Client: A helical glutamate, flanked by hydrophobic side chains, marks the site I'm asking about. The target is a DUF2969 domain-containing protein from Atopostipes, and the design is a 90-residue minibinder.

Target sequence: MARKKKEEEISIIAGKNDSDTVTELEVLAKDQKIGEVLRGEEDRHYQVVYENGRKGTAVSIEDAVRSIIAEYNLHK

Starting binder: NVEEEFEAILEIMRAKMEEAAEESKESVKIYYQIFPIILGKAFLKEVRKIREELGGEEAEKEIKEVEKIKKRIEREFKEFYEEILKKIKQ

The predicted pose of the binder on its target:
């Protein structure tokens, strides 16, 4: 009876350029970067960068982070 | 005003965390990690606005009041998170 769901600890770290107007967040699993959430001052949406370098978009930080984790779980 | 803005953020994140609780404990924890980031950005935006509109000691006094609101909102979300976790462990 194998445990299918072995949850890994997820961390979210603000990057050097993160501020009130600029978003730069790193998402880590077991200290490994699995994605980034980016948005510049003039952007309307967040750019999502997945572990494999694929890019997407999100309307909120939470949606971006959740999609990064979902992508990571699909390919680990 | 600032208090209404921070309380709106709190209400939205509480609702999202409740939805996440139906999925998994890990989803709930993710919202707990995201919340201080979102609230922190709203706080820094208010700090910048206050400093642009007011000077020196007046700005710092106002910022301290906003910081008190932020800390209260953070405490309320942490308490909600702990309640949600207790429900899941049952």
């Amino acid at each position: 009876m194998a445990r299918k769901k072995k949850e890994e600890e997820i961390s979210i770290i603000a990057g050097k350029n993160d501020s009130d107007t600029v978003t730069e967040l790193e998402v880590l699993a077991k200290d490994q970067k699995i994605g980034e959430v980016l948005r510049g001052e003039e952007d309307r949406h967040y750019q999502v960068v997945y572990e494999n370098g694929r890019k997407g978009t999100a309307v909120s930080i939470e949606d971006a982070v959740r999609s990064i984790i979902a992508e990571y779980n699909l390919h680990k | 005003n600032v208090e209404e803005e921070f309380e709106a953020i709190l209400e939205i994140m509480r609702a999202k965390m409740e939805e996440a609780a139906e999925e998994s404990k890990e989803s709930v924890k993710i919202y707990y990690q995201i919340f201080p980031i979102i609230l922190g950005k709203a706080f820094l935006k208010e700090v910048r606005k206050i400093r642009e509109e007011l000077g020196g000691e007046e700005a710092e006094k106002e910022i301290k009041e906003v910081e008190k609101i932020k800390k209260r909102i953070e405490r309320e979300f942490k308490e909600f998170y702990e309640e949600i976790l207790k429900k899941i462990k049952q």

Consultant: That glutamate is the target's E62. The binder's first helix forms salt bridges from K16 to it and from E23 to the target's R66. The second helix runs across the target's helix and strands to a loop carrying D18 and D20. Every structure and binding effect here is computed, not measured. Each step is compared with the reference, meaning the best design so far.

Client: Does binding rise after the binder replacements M13F/E82L?

Consultant: No, it is predicted to stay flat. Position 13, in the first helix, only grazes the target's E62 as either methionine or phenylalanine. Position 82, in the third helix, has no lasting target contact before or after. The starting design remains the reference.

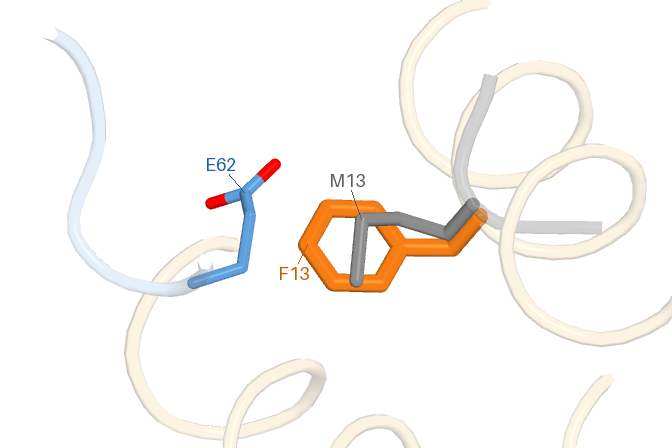
M13F beside the target's E62, with the old side chain gray, the new one orange and the target residue blue. Only one of the repeated predictions is pictured each time, with dashes for its possible hydrogen bonds; only those that persist from model to model count as bonds in the text.

Client: Would the binder bind better or worse after K16R?

Consultant: Neither, it should be similar in the predictions. Lysine lies against the target's E62 and forms a salt bridge, while arginine keeps the charge but hardly reaches it. That suggests this bridge contributes little. K16 stays.

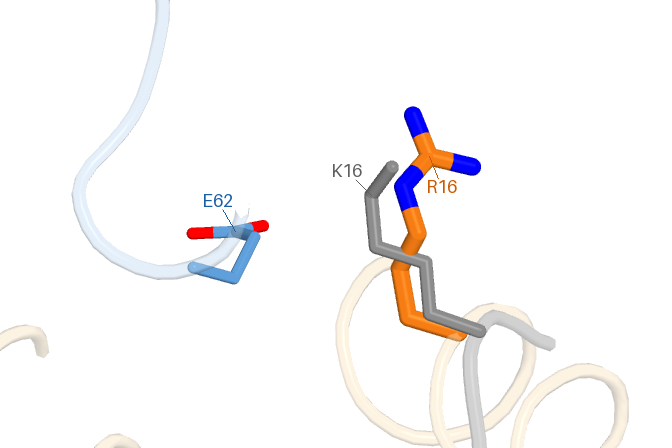
K16R beside the target's E62.

Client: Is S27M a gain or a loss for binding, in your view?

Consultant: A predicted gain. Serine at this second-helix position makes no steady target contact, whereas methionine rests against the target's R66, and the binder's Y31 stops doing so. Arginine has a hydrocarbon stem beneath its charged tip, which probably suits a flexible, nonpolar neighbor. S27M enters the reference.

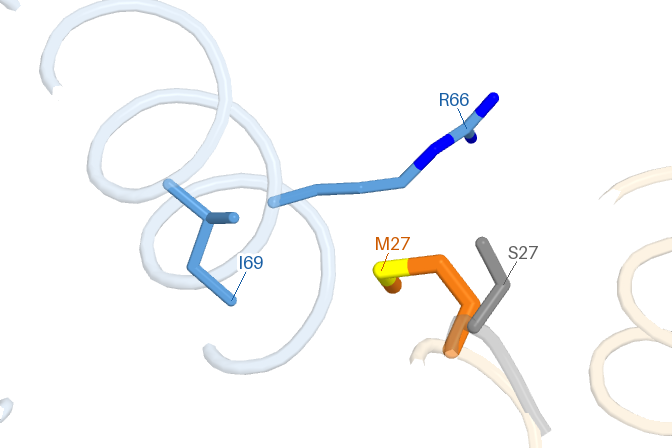
S27M with the target's R66 and I69.

Client: Would A8G hurt how this binder sticks to the target?

Consultant: No, no real effect is expected. Neither residue at this first-helix position engages the target. Elsewhere, the binder's K45 settles against the target's D20, without evident benefit. The reference keeps A8.

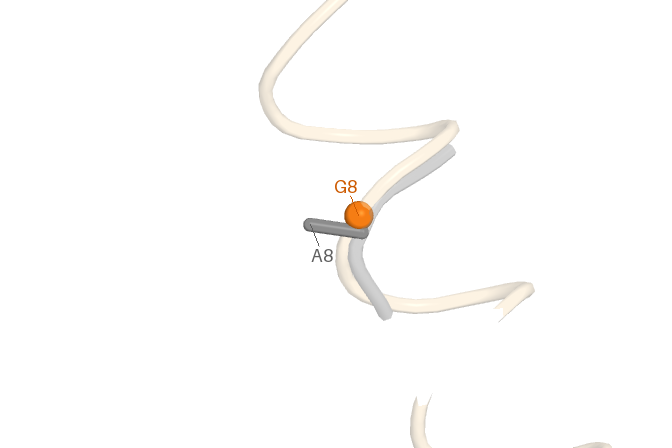
A8G, with no target residue near enough to be drawn.

Client: Tell me whether binding rises after Y31W.

Consultant: No, predicted binding falls sharply. Either ring, projecting from the second helix, lies against the target's E62. With tryptophan, though, the binder's M27, M34's predecessor I34, and K41 lose their respective contacts with the target's R66, V65 and I61. The larger ring may keep the helix from seating properly along its length. Y31 stays.

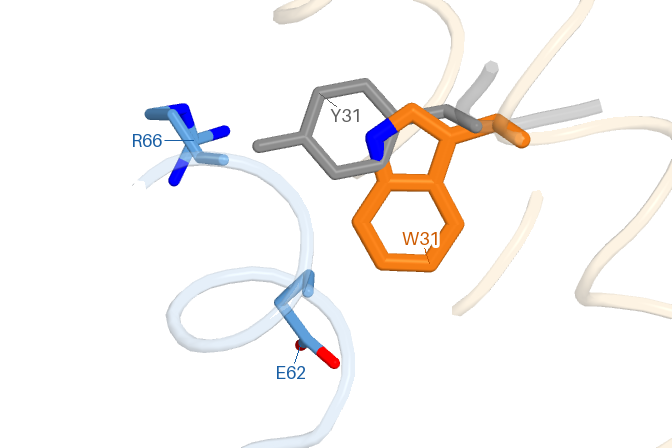
Y31W with the target's E62 and R66.

Client: Is binding better or worse after P36L?

Consultant: Better, as modelled. Neither residue holds a target contact, so any effect looks indirect. Proline lacks the backbone hydrogen that a helix uses for hydrogen bonding, and leucine may steady the second helix, which carries most of the interface. The binder's Y31 regains its packing with the target's R66, while the binder's K41 loses contact with the target's I61. P36L joins S27M in the reference.

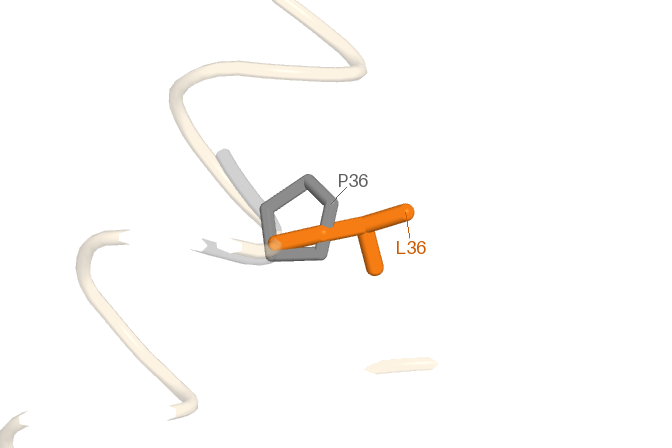
P36L, with no target residue within drawing range.

Client: Do you see E26R as a gain or a loss?

Consultant: Seemingly neither; the prediction is a wash. Glutamate, early in the second helix, just brushes the target's E8. Arginine lies against the target's E7 and I10 and forms a salt bridge with E7, while the binder's Y31 gains a hydrogen bond to the target's R66. These contacts look favorable and don't explain the flat result. E26 stays.

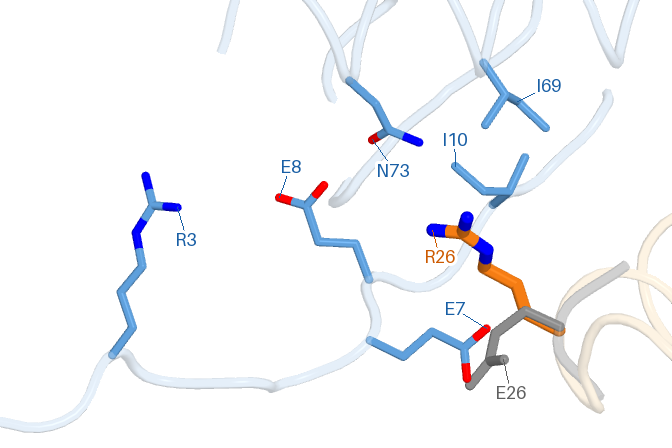
E26R with the target's R3, E7, E8, I10, I69 and N73.

Client: Would L44M hurt binding?

Consultant: No, likely no real effect, by the prediction. Leucine and methionine both reach from the second helix to rest against D20 in the target's loop, so either nonpolar side chain seems adequate. The reference keeps L44.

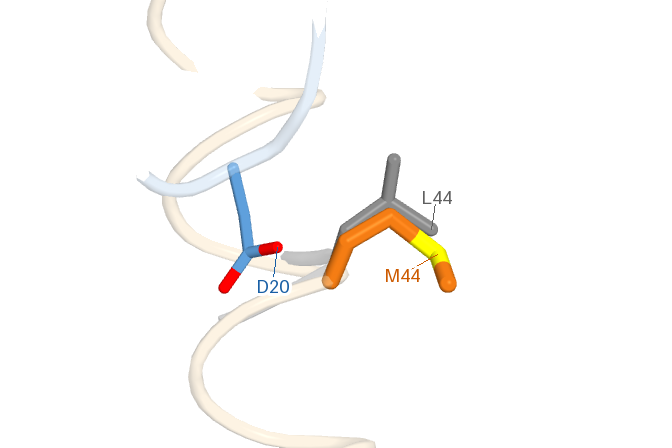
L44M beside the target's D20.

Client: Does binding rise with I30D?

Consultant: No, it is predicted to fall steeply. In the reference, this second-helix isoleucine sits against the target's I10. With aspartate, the binder can't be placed reliably on the target, so there are no new contacts to interpret. The likely problem is the cost of stripping water from a charge beside a hydrophobic surface. I30D is dropped.

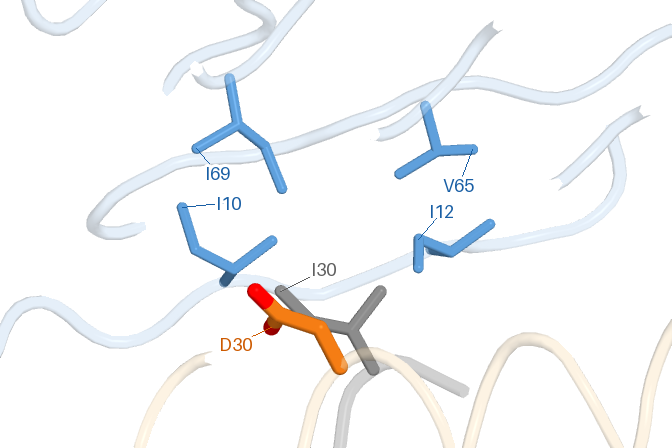
I30D with the target's I10, I12, V65 and I69.

Client: Would it bind better or worse after I34K?

Consultant: Far worse, according to the prediction. I34, in the second helix, nestles among the target's I12, I61, E62 and V65, and the lysine variant has no trustworthy bound arrangement. E62 might look like a partner for lysine, but the rest of that patch is nonpolar and probably tolerates a buried charge poorly. The reference is unchanged.

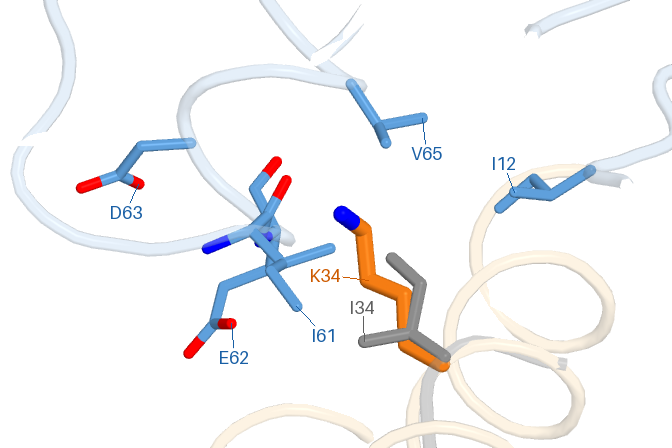
I34K laid onto the earlier design's pose, with the target's I12, I61, E62, D63 and V65.

Client: In your view, is E23D a gain or a loss?

Consultant: Neither, as computed. Aspartate is shorter than glutamate but preserves the salt bridge from the first helix to the target's R66, so either acid seems to serve. The binder's Y31 trades packing against that arginine for a hydrogen bond to it. E23 stays.

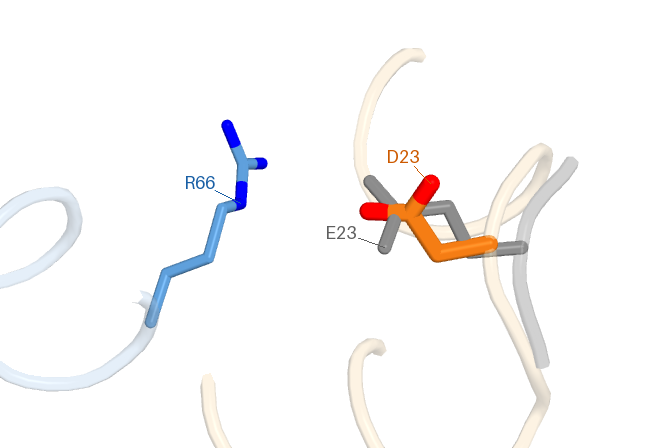
E23D beside the target's R66.

Client: Would Q33E/R48K hurt how it sticks?

Consultant: Yes, it's predicted to hurt. Both positions are in the second helix. Q33 hydrogen-bonds to the backbone of the target's I10 and I12 and leans on S11 between them; glutamate keeps only the bond to I12. K48 retains arginine's salt bridge to the target's D20, and the binder's Y31 loses its packing with the target's R66.

Glutamine's amide can both donate and accept hydrogen bonds, which suits a strand edge, whereas charged glutamate only accepts. That makes Q33E a plausible cause, but the replacements come together and their effects can't be separated. Neither is kept.

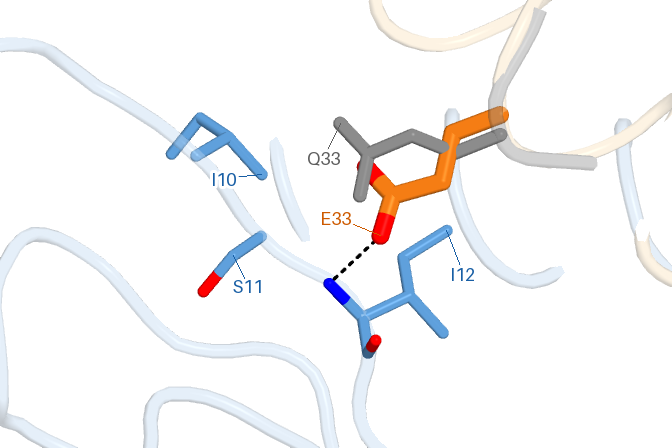
Q33E with the target's I10, S11 and I12.

Client: Tell me whether binding rises after R48M.

Consultant: No, it falls in the prediction. Arginine forms a salt bridge with the target's D20, while uncharged methionine only skims it. The binder's Y31 gains a hydrogen bond to the target's R66, apparently without making up the difference. I infer that this acidic loop favors a positive partner. R48 stays.

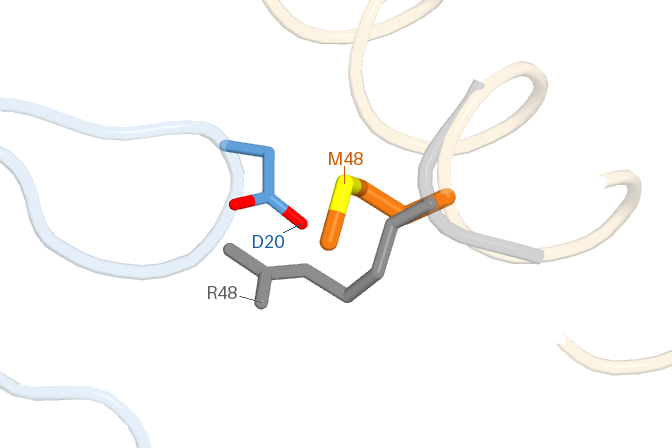
R48M beside the target's D20.

Client: Better or worse after K45R?

Consultant: Neither, binding is expected to be similar. Lysine at this second-helix position scarcely meets the target's D20, while arginine lies against it and hydrogen-bonds to its backbone. The bond from the binder's Y31 to the target's R66 also appears. The added contacts bring no clear benefit, and K45R is not carried forward.

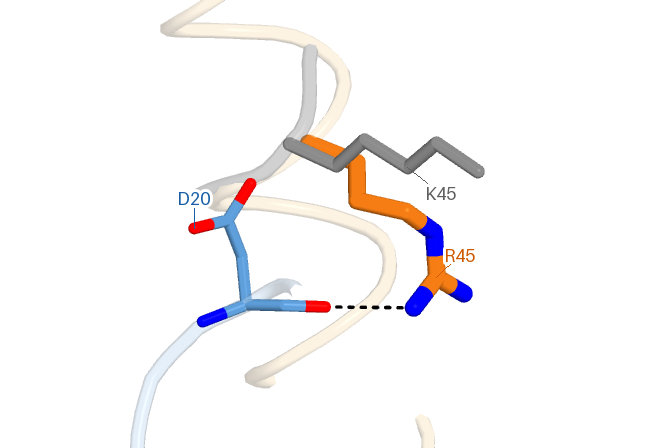
K45R beside the target's D20.

Client: Is the I30V variant a gain or a loss?

Consultant: Seemingly a gain in predicted binding. Isoleucine contacts the target's I10, whereas the smaller valine contacts both I10 and I69. Losing a carbon may let it fit more neatly between the target's strand and helix. Taken with I30D, this points to a compact, nonpolar side chain here. I30V enters the reference.

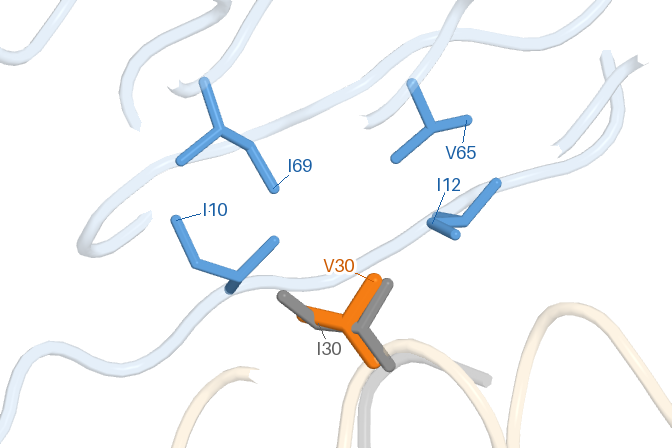
I30V with the target's I10, I12, V65 and I69.

Client: Would I34M/K89S hurt binding?

Consultant: No, it's predicted to help, actually. In the current reference, I34 touches the target's I12, E62 and V65; methionine exchanges I12 for I61. Unlike lysine, it offers flexibility without charge, which may suit this patch. Position 89, in the binder's terminal loop, has no steady target contact either way.

Elsewhere, the binder's Y31 gains hydrogen bonds to the target's E62 and R66 while giving up its packing with R66. The binder's K41 stops resting on the target's D20, and the binder's E26 comes near the target's like-charged E7. M34 is the replacement at the interface, but no variant isolates its effect. Both are carried forward.

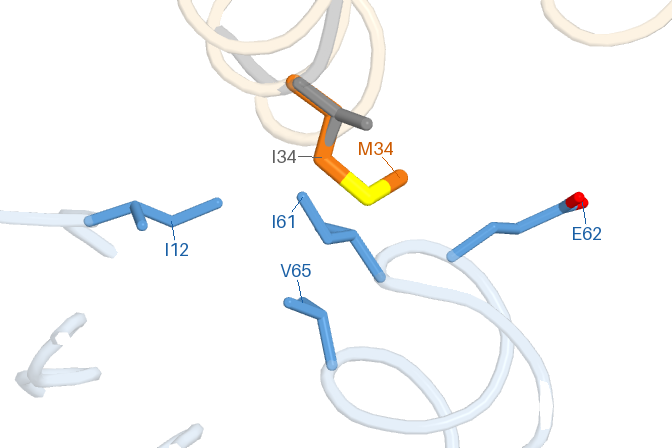
I34M with the target's I12, I61, E62 and V65.

Client: Does binding rise after K45N?

Consultant: No, computed binding stays flat. Asparagine, like lysine, only grazes the target's D20. Together with K45R, this suggests that the position tolerates different polar side chains and needs no charge. K45 stays.

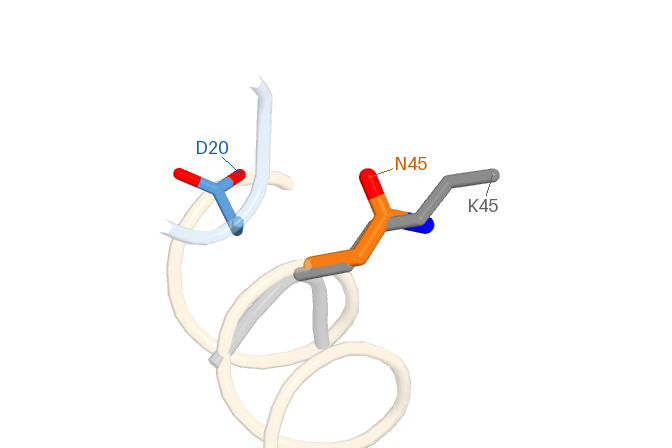
K45N beside the target's D20.

Client: Which design is best overall?

Consultant: The one carrying S27M/I30V/I34M/P36L/K89S. It is predicted to bind far better than the start, and its interface is modelled with confidence.

Final binder: NVEEEFEAILEIMRAKMEEAAEESKEMVKVYYQMFLIILGKAFLKEVRKIREELGGEEAEKEIKEVEKIKKRIEREFKEFYEEILKKISQ

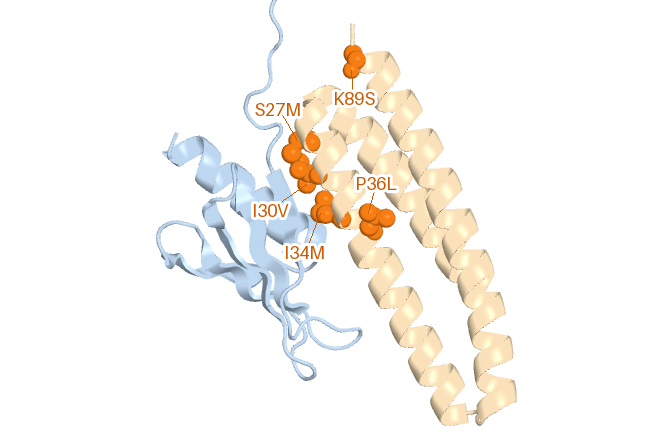
The whole final complex, with the target pale blue, the binder pale orange and the side chains that differ from the start as orange spheres.

Client: What does this target want from a binder?

Consultant: The predictions favor a helix that lays nonpolar side chains across the target's I10, I12, L25, I61, V65 and I69. On the binder, that means compact V30, uncharged M34 and I37, though I37 is never varied. Methionine at 27 suits the target's R66, and leucine is favored over proline at 36, probably for the helix's sake.

Around that core, they favor the binder's Y31 against the target's E62 and R66, an amide at 33 along the strand backbone, and a positive side chain at 48 facing the target's D20. The binder's K41 and E23 also bridge to the target's D18 and R66, respectively, though neither charge is ever removed. Binder positions 16, 26, 44 and 45 look more forgiving, and extra contacts there need not improve predicted binding.

The changes the predictions warn against are aspartate at 30, lysine at 34, a ring as bulky as tryptophan at 31, loss of the charge at 48, and the Q33E/R48K pair.